Point mutations in a minibinder against the bacterial DNA polymerase III beta subunit

The target, bacterial DNA polymerase III subunit beta (possibly one domain of it): MRAEIATRRDEIAELCRRHGVARLEIFGSAARGTDFDPATSDADFLVEFDPSREHMTFKELFAFENALAAALGREVDVLSDLPKNKYLLASINECREIVYEA

The starting binder, 84 residues long: SMSEQELKEKILNTLEPIMDVQPDYDIKFRFKTIYKELDKPDGRPTQDIKERLLRTATEARNEFKGPELQSHLKTLFKLLEEIN

Folding the sequences together gives this model.
């Protein structure tokens, strides 16, 4: 995990609690740390919201994504769903790392 | 007559419930990408935005029959006709 992200774990944890996030994982280049361009790369995250929530709307996901982007000072992509393509899914699973877990 | 800013806001407001009810990850992701581009302060409902939304919405209409999704897509198609 890139230091630009790892040094912000406490702030990320506070955002996760405020937004009802149960689990947040980082994946892609920001998790690997070897092919991440600090100037241009987005940080990619997988989110699981509190299971007591009946349904998460796009507006709620987008609000959390914007808050996370502001905290990290960079563009982020927050996914609540995974692709069905097994090769893409395997690639994501190879380098997933927990940032926050309630 | 609807201003460009009003049209932009109505398109964004229609895309939100579409993304809430769209069952396909790839179609939903394409809508999200366009939504984020249009939502930027300098984002405008351009011909490029119109063409990408038409293509994505047509695919969604043809592949998924849910009545809530179809209703929102119908609203979106009408709004896209207003783009010059």
């Amino acid at each position: 995990m890139r230091a630009e992200i790892a040094t912000r774990r406490d702030e990320i944890a506070e955002l996760c609690r405020r937004h009802g996030v149960a689990r947040l994982e980082i994946f892609g280049s920001a998790a690997r740390g070897t092919d991440f361009d600090p100037a241009t790369s987005d940080a990619d995250f997988l989110v699981e919201f509190d299971p007591s929530r009946e349904h998460m709307t796009f507006k709620e996901l987008f609000a959390f994504e914007n808050a996370l982007a502001a905290a990290l000072g960079r563009e982020v992509d927050v996914l609540s769903d995974l692709p069905k393509n097994k090769y893409l899914l395997a690639s994501i699973n190879e380098c997933r790392e927990i940032v926050y877990e309630a | 007559s609807m201003s460009e800013q009003e049209l932009k806001e109505k398109i964004l407001n229609t895309l939100e419930p579409i993304m809430d009810v769209q069952p396909d990850y790839d179609i939903k992701f394409r809508f999200k990408t366009i939504y984020k581009e249009l939502d930027k302060p300098d984002g405008r409902p351009t011909q490029d935005i119109k063409e990408r939304l038409l293509r994505t919405a047509t695919e969604a209409r043809n592949e998924f029959k849910g009545p809530e999704l179809q209703s929102h897509l119908k609203t979106l198609f009408k709004l896209l006709e207003e783009i010059n």

The site on the target combined nonpolar and charged surfaces. A helical stretch carried the aromatic rings of F58 and F62, along with K59 and E65, and was preceded by T57 in a loop. A strand ran from V76 through D77 and V78 to L79, flanked by the loop residues E75, D81, L82 and P83. The binder faced this site with its first two helices. All structures and outcomes here were computed, and none was measured. Each trial made one mutation in the template, meaning the best design up to that point.

Trial 1 made E16→K in the binder's first helix, after which the predicted grip was far looser than the template's. The glutamate had rested against target F58 and K59, and the variant could not be placed reliably. Repulsion between the new lysine and target K59 was a plausible cause.

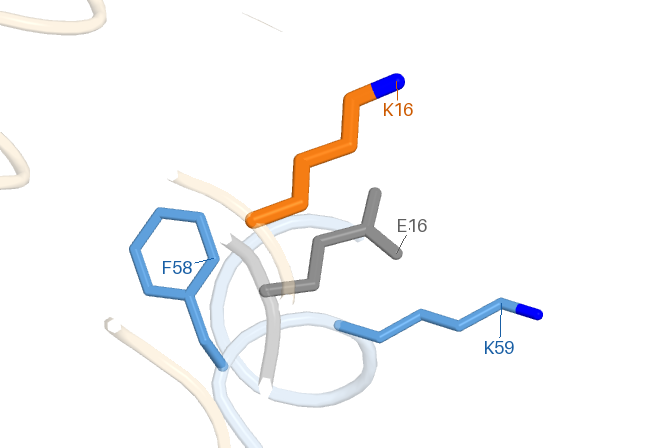
E16→K beside target F58 and K59, with the old side chain in gray, the new one in orange and target residues in blue. These views use one predicted model apiece and draw its polar contacts as dashes; only those that persist from model to model count as bonds in the text.

In trial 2, Y35→W in the second helix made for a far worse predicted binder. The tyrosine had lain against target F58 and F62, whereas tryptophan gave no dependable bound arrangement. Its larger double ring may not have fitted the same space.

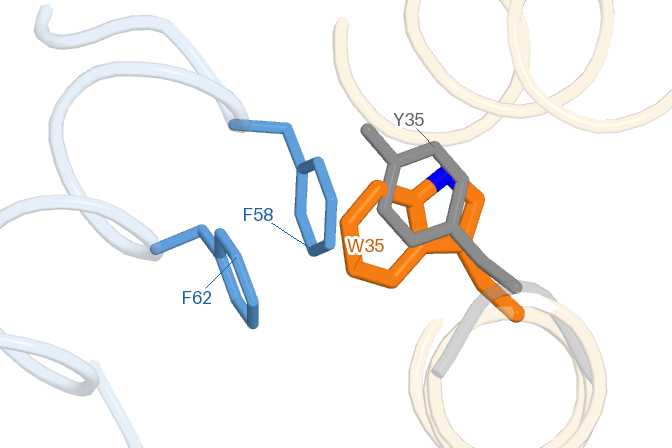
Y35→W with target F58 and F62.

Trial 3, M19→G in the first helix, was expected to come out far behind the template if tested. Methionine had touched target F58, and without it the binder's position became uncertain. Glycine offers no side chain for packing and also tends to loosen helices, so either effect could have contributed.

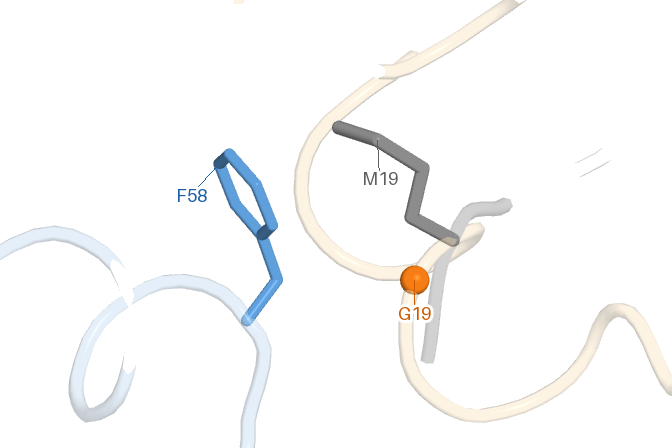
M19→G near target F58, with the variant laid onto the template's pose.

Trial 4 set the D20→L variant against the template, and the variant was predicted to bind far more weakly. This first-helix aspartate had contacted target T57 and hydrogen-bonded to the backbone of F58. A leucine side chain cannot make that bond, which may explain why no convincing complex emerged.

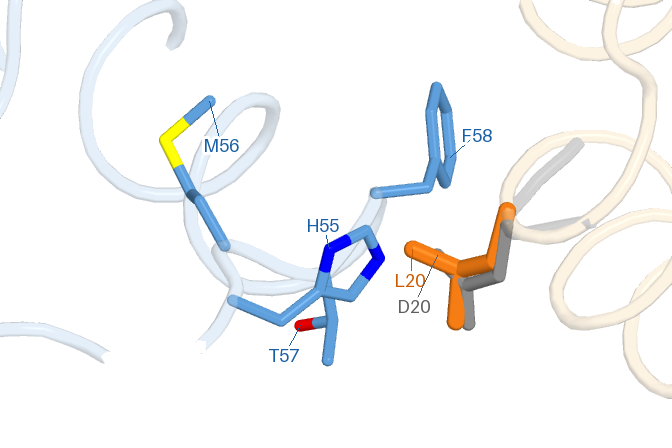
D20→L near target H55, M56, T57 and F58, with the variant laid onto the template's pose.

The Y35→V form of the binder, in trial 5, gripped far less tightly in the model. It found no settled position on the target. Valine was probably too short to reach target F58 and F62 as tyrosine had, and it suits helices less well. Together with the tryptophan result, this suggested a need for a side chain of about tyrosine's size and shape.

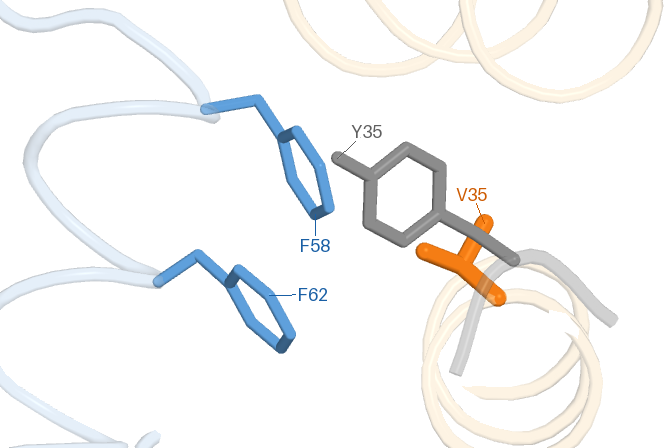
Y35→V with target F58 and F62.

Trial 6 tried D20→T, and modelled binding dropped. Threonine kept the hydrogen bond to the target's F58 backbone but leaned on H55 instead of T57. The loss was smaller than with leucine, consistent with that bond being useful, although aspartate's shape or charge apparently mattered too.

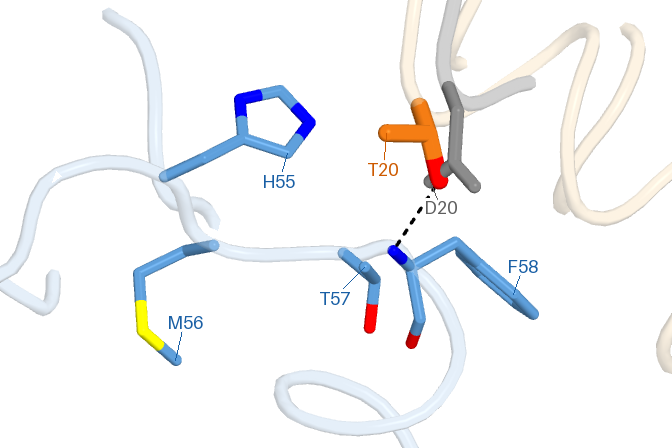
D20→T with target H55, M56, T57 and F58.

Once Y25→F was made in the second helix, in trial 7, the binder was predicted to grip more tightly than the template. The ring kept its contacts with target D81, L82 and P83 and added L79. Elsewhere, binder F29 also met L79, and binder K36 gained a hydrogen bond to the target's V76 backbone. Removing the hydroxyl may have let the ring settle better among the nonpolar side chains. This variant became the template.

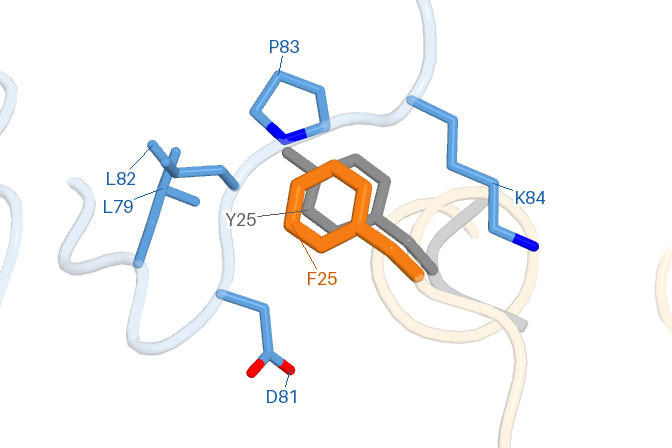
Y25→F with target L79, D81, L82, P83 and K84.

In trial 8, F25→N made for a worse binder by prediction. Asparagine still touched target D81 and formed a hydrogen bond to the L82 backbone, but it gave up the packing against L79, L82 and P83. Neither that bond nor a new contact between binder D39 and target F62 seemed to repay the lost nonpolar surface. The template kept F25.

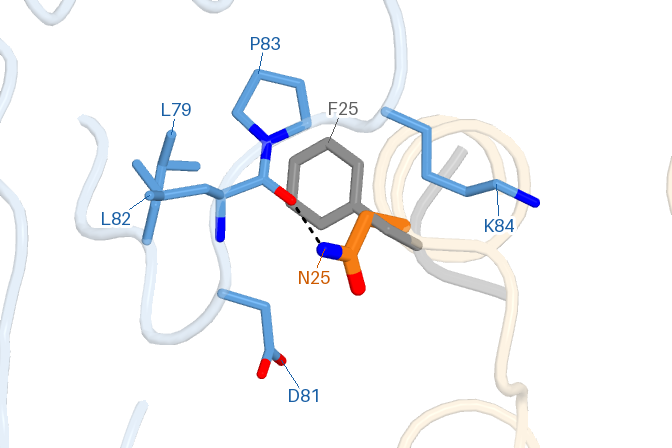
F25→N with target L79, D81, L82, P83 and K84.

Trial 9, E16→Y, was expected to fall far behind the template in a test. Where glutamate had fitted against target F58 and K59, tyrosine left the binding geometry unresolved. Aromatic rings often pack well together, but this one may have been too bulky or rigid for the space beside F58.

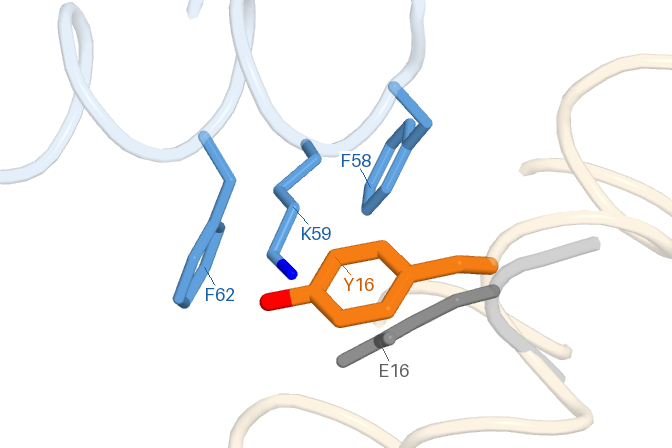
E16→Y with target F58, K59 and F62.

Trial 10 compared K40→R, in a binder loop, with the template, and the two were predicted to bind about equally. Lysine had formed a salt bridge with target E75, while arginine made no lasting contact, and binder F25 lost its contact with target L82. The contacts did not explain why these losses cost so little. The mutation was not carried forward.

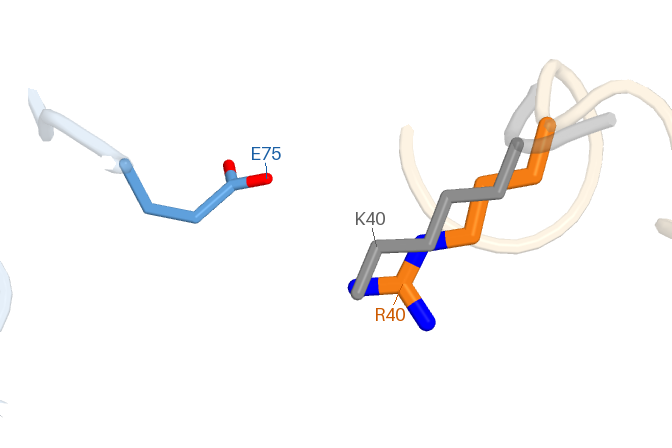
K40→R with target E75.

The K36→Y form, in trial 11, had a far weaker computed grip. From the second helix, lysine had lain against target F62, formed salt bridges with E65 and D77, and hydrogen-bonded to the V76 backbone. With tyrosine, no trustworthy placement was found. A stiff, neutral ring presumably could not replace a flexible chain whose positive tip reached the acidic residues.

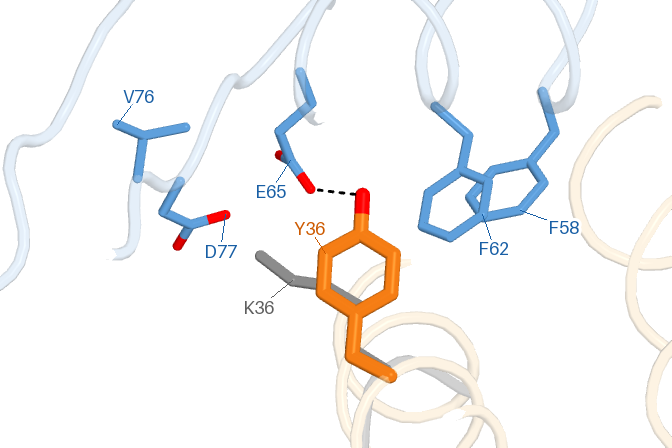
K36→Y with target F58, F62, E65, V76 and D77.

Trial 12 tried F29→Y in the second helix, and predicted binding rose. The ring stayed against target L79 and now also touched D77 and hydrogen-bonded to it. Target D77 switched its salt bridge from binder K36 to binder K32, and binder D39 came against target F62. The added hydroxyl probably helped because it had a polar partner within reach, whereas the one removed at position 25 had shown no such bond. Y29 joined F25 in the template.

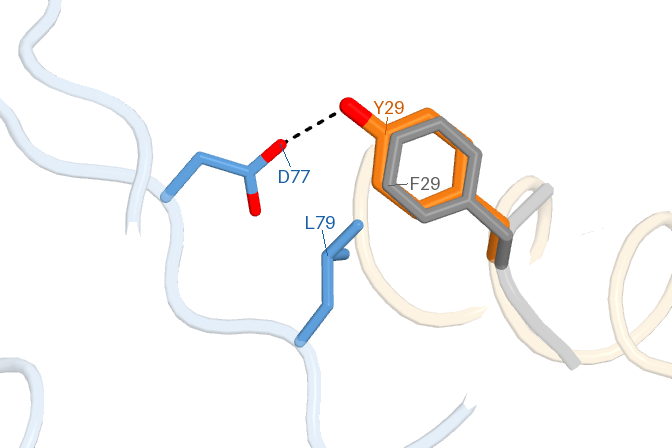
F29→Y with target D77 and L79.

Once K40→V was made in trial 13, the modelled grip was looser than the template's. Valine made no persistent contact, so the salt bridge to target E75 disappeared, and binder D39 left target F62. Arginine had lost the same bridge without a clear penalty, so the bridge alone was an unlikely explanation. Positive charge or the loop's preferred shape may have mattered.

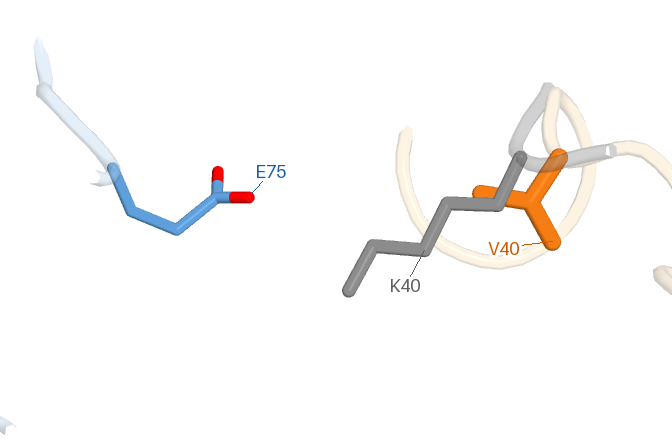
K40→V with target E75.

In trial 14, E16→D made for a binder of essentially unchanged predicted strength. The shorter residue traded packing against target F58 and K59 for contact with T57, a backbone-to-backbone hydrogen bond with F58 and a hydrogen bond to the K59 backbone. Binder M19 gained contacts with target M56, T57 and L61. However, binder D20 lost its hold on T57 and the F58 backbone, and binder K36 lost its bond to target V76. Gains and losses appeared to cancel, and the template kept E16.

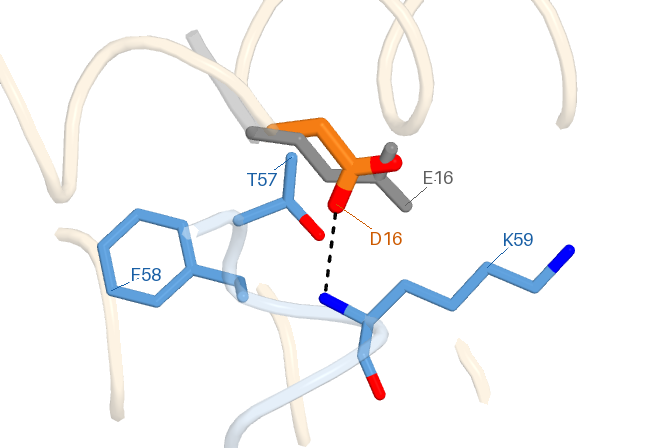
E16→D with target T57, F58 and K59, the old binder laid onto the new pose.

Trial 15, E16→L, was expected to come out ahead of the template if tested. Leucine remained against target F58 and exchanged the K59 contact for one with F62. Binder M19 and K32 also gained contact with F62, and binder K28 with F58, while binder Y35 left F58 and D39 left F62. A medium-sized nonpolar side chain seemed to suit these rings better than either acid, without lysine's charge or tyrosine's bulk. L16 was carried into the template.

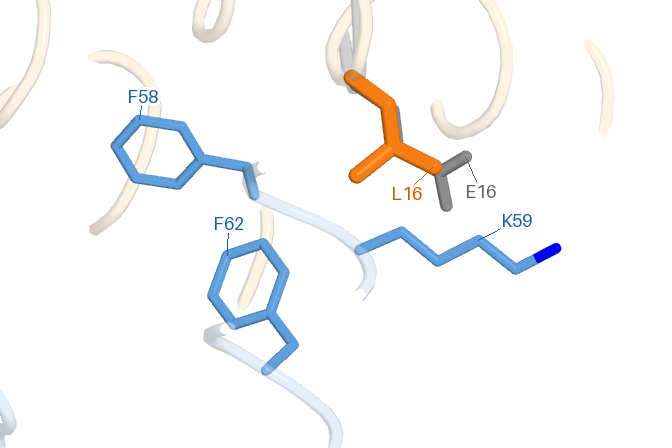
E16→L with target F58, K59 and F62.

Trial 16 set K32→E, in the second helix, against the template, and the variant's computed binding was far weaker. Lysine had touched target F58 and F62, formed salt bridges with E65 and D77, and hydrogen-bonded to the V78 backbone. The glutamate variant had no well-defined place on the target, most likely because it brought a negative charge to an already acidic patch. K32 was retained.

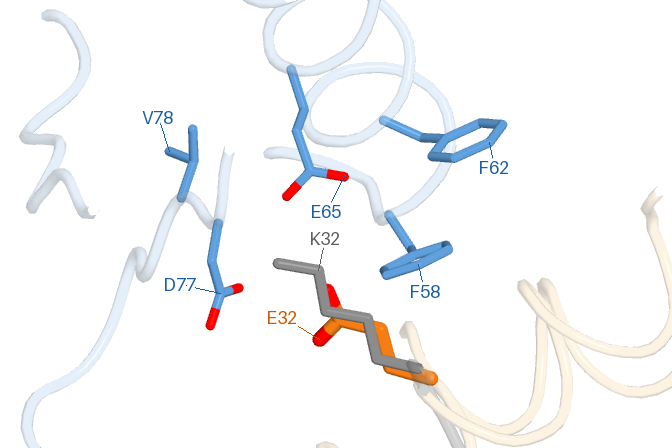
K32→E with target F58, F62, E65, D77 and V78.

The best design overall carried Y25→F, F29→Y and E16→L. It was predicted to bind far better than the starting design, and its interface was modelled with confidence.

Its sequence: SMSEQELKEKILNTLLPIMDVQPDFDIKYRFKTIYKELDKPDGRPTQDIKERLLRTATEARNEFKGPELQSHLKTLFKLLEEIN

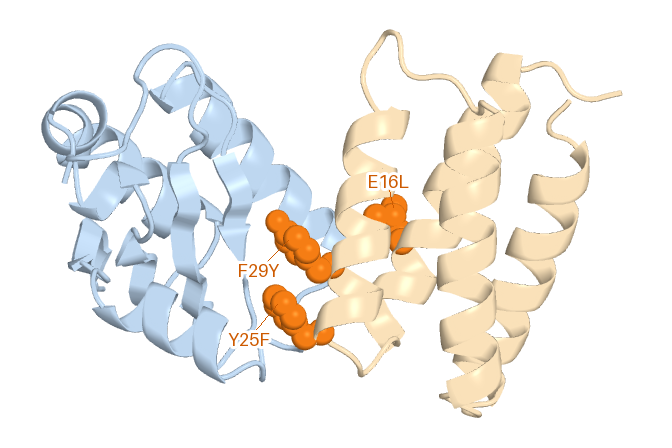
The whole final complex, with the target in pale blue, the binder in pale orange and the side chains of L16, F25 and Y29 as orange spheres.

The predictions favored a binder that covered target F58 and F62 with well-fitted side chains: leucine at 16, methionine at 19 and tyrosine at 35. They preferred phenylalanine at 25, against target L79, L82 and P83, and tyrosine at 29, where a hydroxyl could reach target D77. The polar anchors were aspartate at 20, bonded to the target's F58 backbone, and lysines at 32 and 36, facing the acidic patch of E65 and D77 and the strand's backbone. Binder K28 paired with target D81 but was never varied, and position 40 accepted lysine or arginine.

The predictions argued against reversing the charge at 16 or 32, placing tyrosine at 16 or 36, and enlarging or shrinking the side chain at 35. They also disfavored glycine at 19, leucine or threonine at 20, asparagine at 25 and valine at 40. Overall, they favored modest changes that improved nonpolar fit or gave a polar group a partner while keeping the charged anchors at 20, 32 and 36 in place.